Client: What surface does this minibinder cover? The target is the FAD-binding domain of the probable dihydroorotate dehydrogenase B electron transfer subunit from Thermoplasma volcanium.

Target: MINLKIEENVKESQNVNTLYFNWDQDIRPGQFAMIWIPGYGEIPMSFSGLGRRKSITVKAYGSASRKLTELKAGDDLFLRGPYGNGFDV

Starting binder: MDLFEALAQNFGPAKSPDDAKTELKVLLNMYRFMKKQGYSEKDVQKQKSVAEKFIKANGMDVDVEGYDYSDPDNYFPDDGIAFFIDQQKAALQ

Backbone model:
């Protein structure tokens, strides 16, 4: 389990946020991480940004995803990964 | 390439037995979610086939229909699974 710090939370629309964090890990398109949300469980999440400044874009449809949209700069992001082989695009 | 072809590519041989366990949990939670949400029987069977091919490719001894979702280590929240399906679809565009 890796603990990263949220660098920025950008509100994209009413229920959609992009969370940015630094993770110096090579990620291929299609690969994903398991995000651990204390009290709610783990969810698989693909990345919307693949540079050293990684990003995930989350839509709040339920309590687990809503908790992710509420994270602030300096908050912990707990993850495992990467998983999957990726795919050619 | 459709969703299930992409999933079969993404969920091939895993890097380790521990990675295979996590990746299989994702596939099986997608199977459970698709059945619960009333996806077509064709799509449900395609997801089952993806999981069975993954099990075989990784030398695992798991019965898809006997998987115990009541164990909290085996269950992922529905909204996370729904998002993951949408994200995999979006990555194909």
């Amino acid at each position: 389990m890796i603990n990263l710090k949220i660098e920025e939370n950008v509100k994209e629309s009413q229920n959609v946020n992009t969370l940015y964090f630094n993770w110096d890990q090579d990620i291929r398109p299609g690969q994903f991480a398991m995000i651990w949300i204390p009290g709610y469980g783990e969810i698989p999440m693909s990345f919307s940004g693949l540079g050293r400044r990684k990003s995930i874009t989350v839509k709040a449809y339920g309590s687990a995803s809503r908790k992710l949209t509420e994270l602030k700069a300096g908050d912990d992001l707990f993850l495992r990964g990467p998983y999957g082989n990726g795919f050619d695009v | 390439m459709d969703l299930f072809e992409a999933l079969a590519q993404n969920f091939g041989p895993a890097k380790s037995p521990d990675d295979a366990k996590t990746e299989l949990k994702v596939l099986l939670n997608m199977y459970r979610f698709m059945k619960k949400q009333g996806y077509s029987e064709k799509d449900v069977q395609k997801q089952k086939s993806v999981a069975e091919k993954f099990i075989k490719a990784n030398g695992m001894d798991v019965d898809v229909e006997g998987y115990d979702y009541s164990d909290p280590d085996n269950y992922f929240p529905d909204d996370g699974i729904a998002f993951f399906i949408d994200q995999q679809k979006a990555a194909l565009q």

Consultant: It covers strands and neighbouring loops that offer hydrophobic side chains and exposed backbone, plus a short helical stretch. All structures and outcomes here are computed, and none is measured.

Client: What does F11→L + E23→W + L92→Y do to the binder?

Consultant: It ranks far worse, so the start remains the working design. Loop residue 11 leaves target F32. In helix 2, W23 reaches F32 but gives up glutamate's hydrogen bond to the target G84 backbone and its packing against Y83. Position 92 still meets target F87. Either 11 or 23 could be responsible.

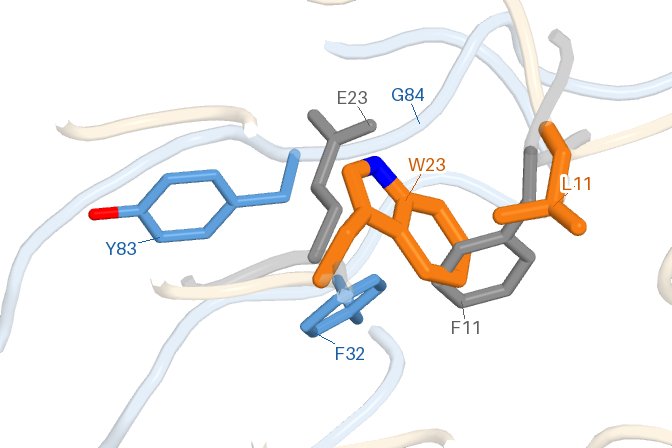
E23→W and F11→L near target F32, Y83 and G84, with old side chains gray, new ones orange and target residues blue. These views use one predicted model apiece and draw its polar contacts as dashes; the discussion ignores those that don't recur across predictions.

Client: And N10→T + P13→Q?

Consultant: The ranking hardly moves, and neither swap is kept. In helix 1, T10 retains a backbone bond to target N85 but loses asparagine's side-chain bonds to the G30, N85 and G86 backbone, which suggests those are dispensable here. Position 13 only grazes the target either way.

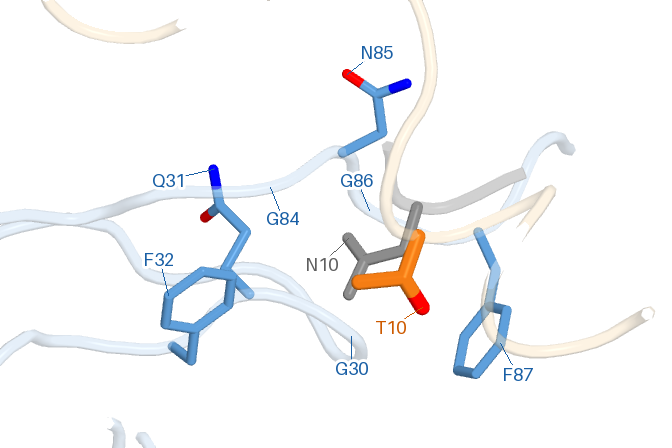
N10→T among target G30, F32, N85, G86 and F87.

Client: What about G80→M + F83→L + F84→H, in helix 4?

Consultant: It is predicted to bind about as well, so the working design stands. M80 rests on target I43, L83 keeps the old contacts and adds target M45, and H84 still meets target F32 and P44. Histidine's ring may substitute adequately for phenylalanine's.

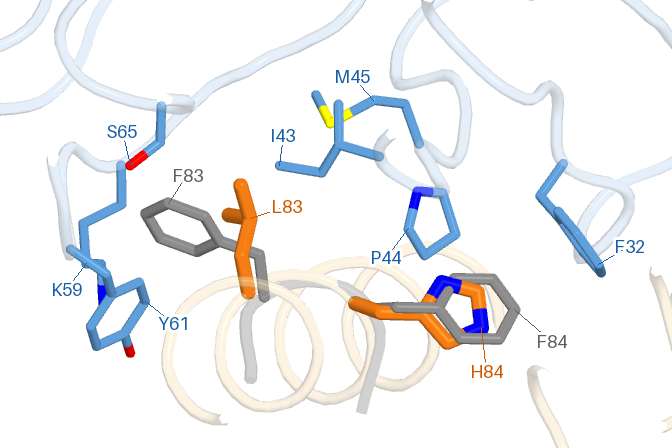
F83→L and F84→H beside target F32, P44, M45, K59 and Y61.

Client: How does I81→R fare?

Consultant: It ranks better and becomes the working design. This helix 4 position loses its packing against target P44, and arginine finds no lasting partner. Meanwhile binder F76 picks up P44, and binder Q87 bonds to the target T57 backbone. Other contacts disappear, so the cause is unclear and possibly indirect.

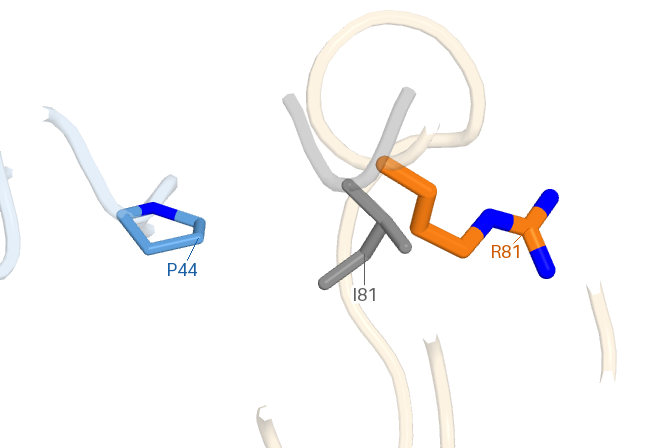
I81→R beside target P44.

Client: What happens with F11→I?

Consultant: The modelled interaction gets weaker. Like leucine earlier, isoleucine loses target F32 and only brushes N85. This loop position probably needs the reach and flat face of an aromatic ring, and F11 stays.

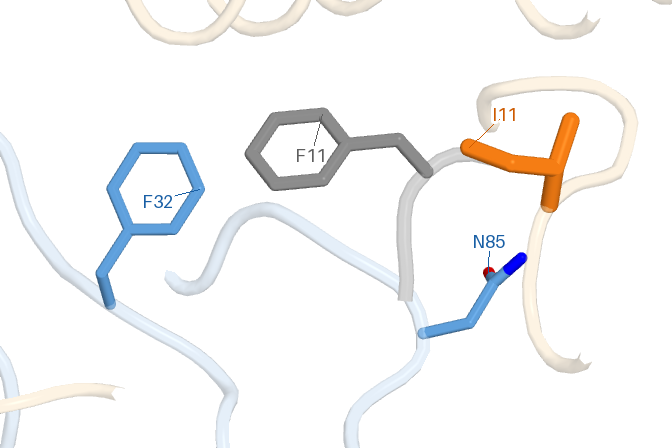
F11→I near target F32 and N85.

Client: And D19→I, in helix 2?

Consultant: That swap is expected to hurt and is dropped. Isoleucine lies against target Y83 as aspartate does, but binder K15 loses its bond to the target P82 backbone, and binder V26 loses target P44. A branched hydrophobic residue may disturb the surrounding fit.

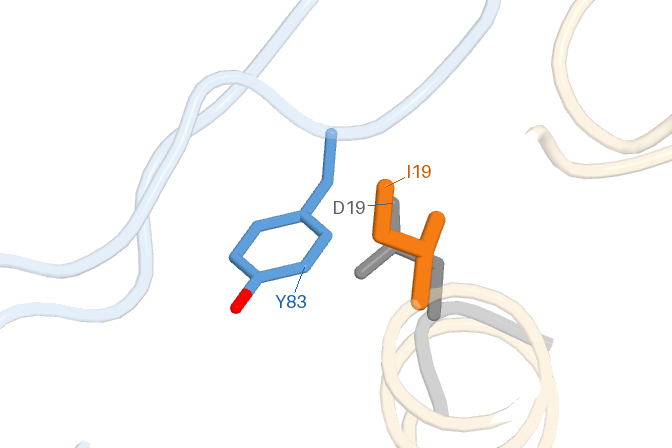
D19→I beside target Y83.

Client: How about P13→K + T22→I + A91→L?

Consultant: This mutant ranks level with the working design and is set aside. Loop position 13 still skims target N85, I22 keeps target M34 and Y83, and L91 in helix 4 keeps target F87. The added hydrophobic bulk finds no new partners.

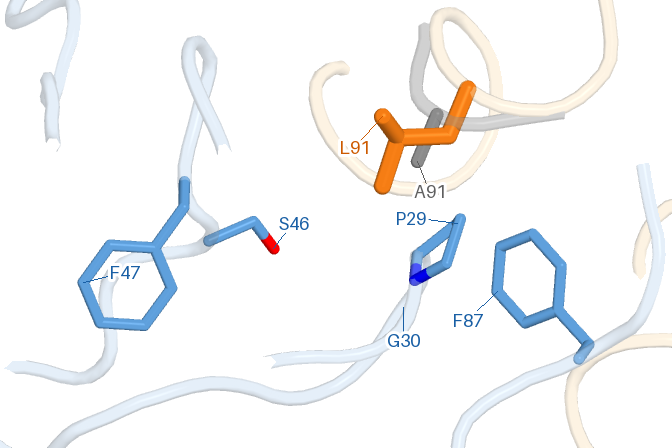
A91→L near target P29, G30, S46, F47 and F87.

Client: What of A6→M + G12→M + K15→E?

Consultant: It is expected to be a far weaker binder. In the working design, A6 in helix 1 touches target F87, while loop residues G12 and K15 lie by target N85 and P82. The mutant cannot be placed reliably, so crowding or the charge reversal can only be guessed at as causes.

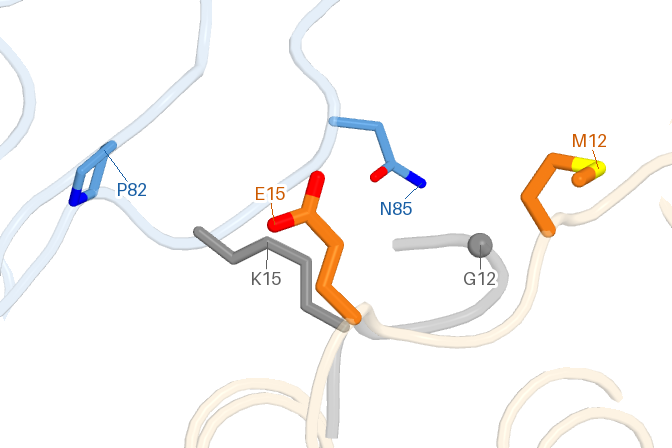
K15→E and G12→M laid onto the earlier design's pose, near target P82 and N85.

Client: And K15→R + E23→F + G80→M?

Consultant: It ranks worse. R15 loses the bond to target P82, and F23 trades the target G84 bond for contact with F32. M80 reaches target P44. The new packing may not repay the lost hydrogen bonds, though no single swap can be blamed.

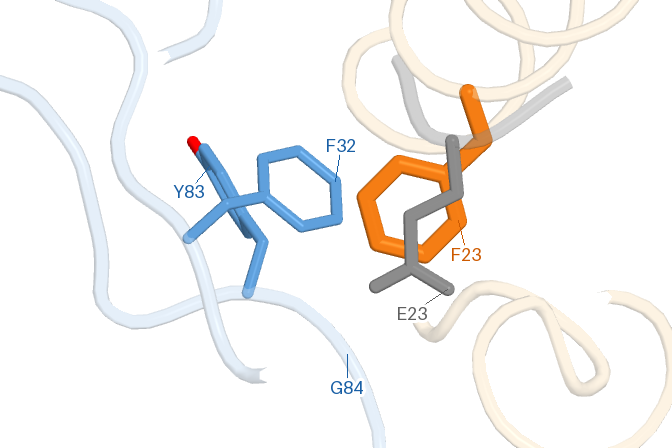
E23→F beside target F32, Y83 and G84.

Client: Where does N10→H + E23→D + F76→L land?

Consultant: It is predicted to bind far worse. The original N10 and E23 bond to target backbone, and loop residue F76 covers target M34 and P44. With no trustworthy placement of the mutant, contacts cannot explain the drop.

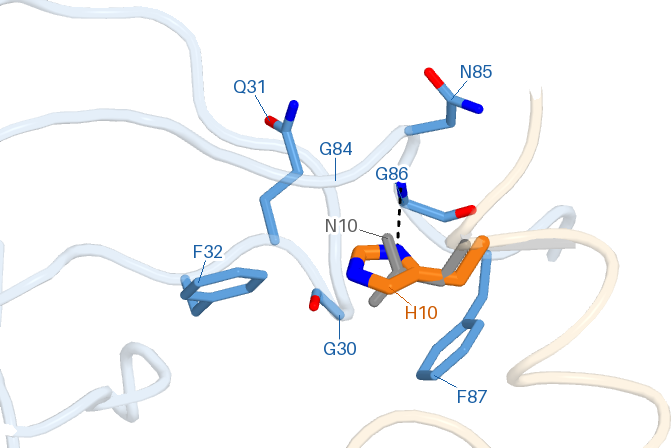
N10→H among target G30, G84, N85, G86 and F87.

Client: What about M1→R + Q9→R + F84→A?

Consultant: Together they are expected to hurt. R1 has no stable partner, and R9 bonds through its backbone to target N85. Alanine at 84 abandons target F32 and P44, although binder F83 now touches both. Losing the ring is a plausible cause, since the mutant with histidine there holds its rank.

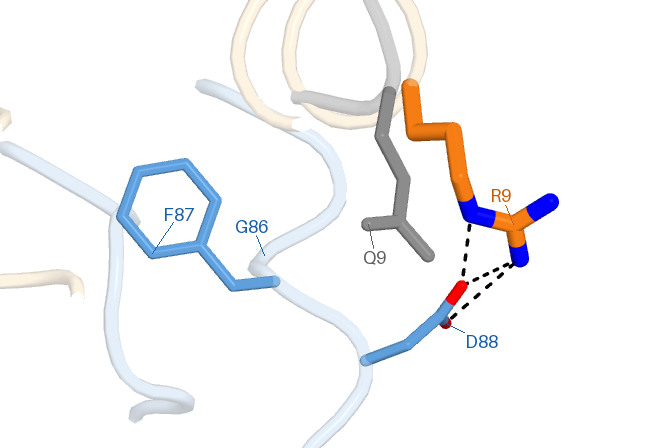
Q9→R near target G86, F87 and D88.

Client: How does F76→I + F83→N compare?

Consultant: The modelled interaction gets stronger, and both swaps join R81 in the working design. Position 76 shifts from target M34 to I43 while keeping P44. N83 sheds some packing but bonds to the target K59 backbone, which phenylalanine's side chain cannot do. Binder V26 also regains target M34. Either swap could supply the benefit.

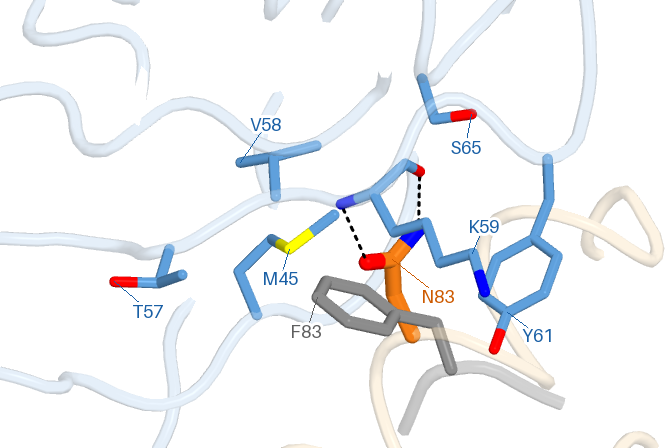
F83→N among target M45, T57, V58, K59 and Y61.

Client: And E23→G + D79→E + Q87→R?

Consultant: That mutant ranks far worse. G23 loses target Y83 and G84. In helix 4, the longer E79 stays against the target's short helix but stops bonding to S65, and R87 forfeits glutamine's bonds to the target S46 and T57 backbone. These polar sites probably demand precise geometry.

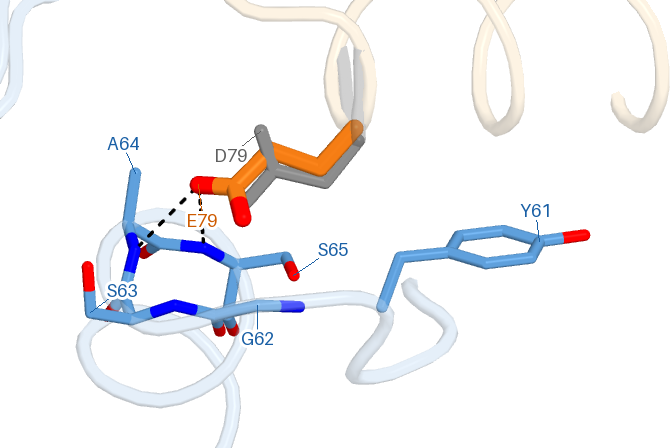
D79→E beside target Y61, G62, S63, A64 and S65.

Client: What does M1→D + V26→F do?

Consultant: It is expected to be a much weaker binder. The binder's first residue lets go of target F87. In helix 2, F26 keeps target F32 and P44 but loses M34, and binder I76 comes off P44. The ring may be too large for valine's space, though D1 could contribute.

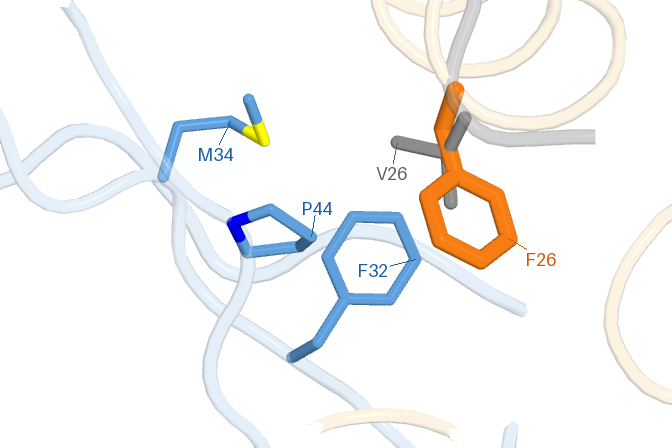
V26→F against target F32, M34 and P44.

Client: How about G12→Q + Q87→F?

Consultant: The modelled interaction gets far weaker. Q12 gains contact with target N85, but F87 in the binder merely leans on target T57, without the bonds to the S46 and T57 backbone. Both mutants replacing Q87 fall sharply, which points to its amide without isolating it.

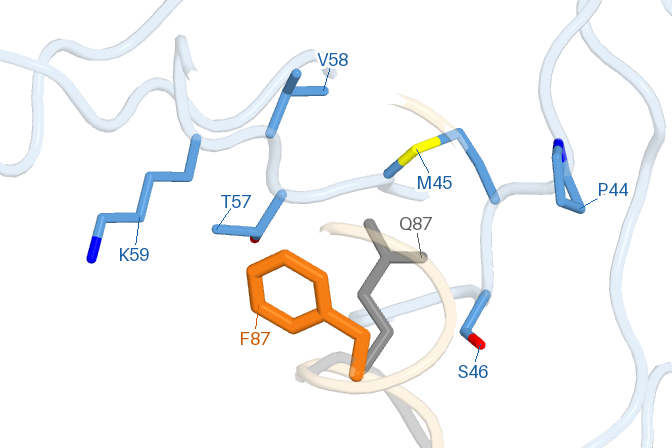
Q87→F near target M45, S46, T57 and K59.

Client: And P17→E + Q47→M + R81→I?

Consultant: It is predicted to bind better and becomes the working design. Positions 17 and 47, in helices 2 and 3, have no lasting target contact before or after. The restored I81 just grazes target P44, and binder D79 regains a bond to the target G62 backbone. The contacts explain little, especially as the opposite swap at 81 ranks better in the starting design.

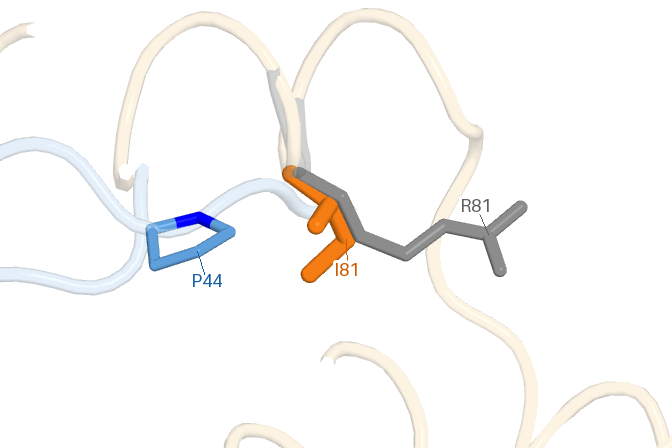
R81→I beside target P44.

Client: What happens with D19→S?

Consultant: The ranking is essentially unchanged, so D19 stays. Serine keeps the contact with target Y83. Given the isoleucine result, small size or polarity seems to matter more here than charge.

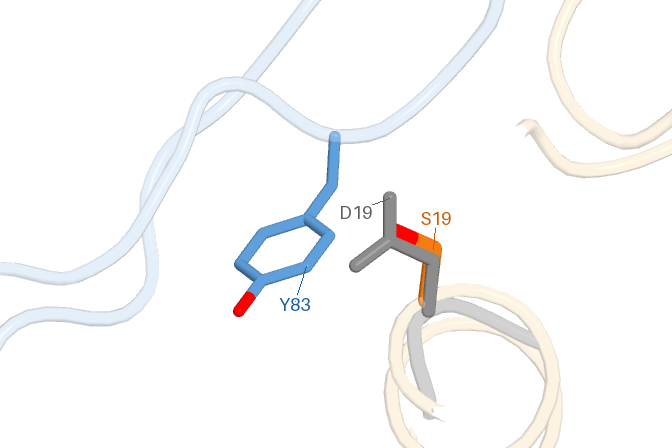
D19→S beside target Y83.

Client: Which design ranks highest overall?

Consultant: The one carrying P17→E + Q47→M + F76→I + F83→N, with isoleucine back at 81. It ranks far better than the start, and its interface is predicted with confidence.

Sequence: MDLFEALAQNFGPAKSEDDAKTELKVLLNMYRFMKKQGYSEKDVQKMKSVAEKFIKANGMDVDVEGYDYSDPDNYIPDDGIANFIDQQKAALQ

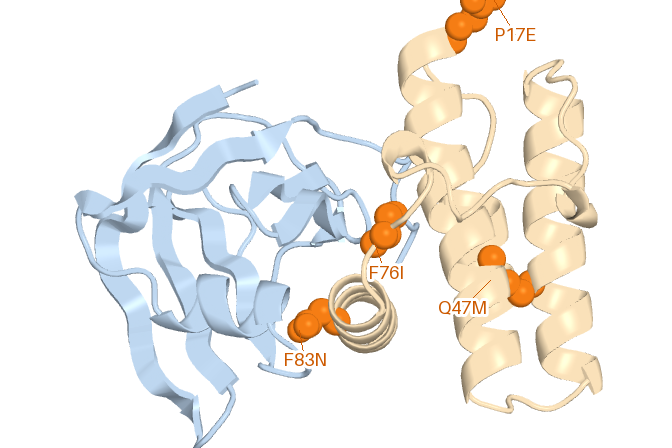
The whole final complex, with the target pale blue, the binder pale orange and side chains that differ from the start as orange spheres.

Client: So what does this target want from a binder?

Consultant: The predictions favor fitted hydrophobic cover over target F32, M34, I43 and P44: rings at binder positions 11 and 84, compact valine at 26, and isoleucine at 76, seen only together with N83. Both ends of the binder gather around target F87.

They also favor polar side chains that reach target backbone: binder E23 to G84, D79 to the stretch from G62 to S65, N83 to K59, and Q87 to S46 and T57. Binder position 19 appears to suit a small polar residue. They argue against aliphatic replacements at 11 and, less certainly because those swaps come in groups, against bulk at 26, alanine at 84, or replacing E23 and Q87.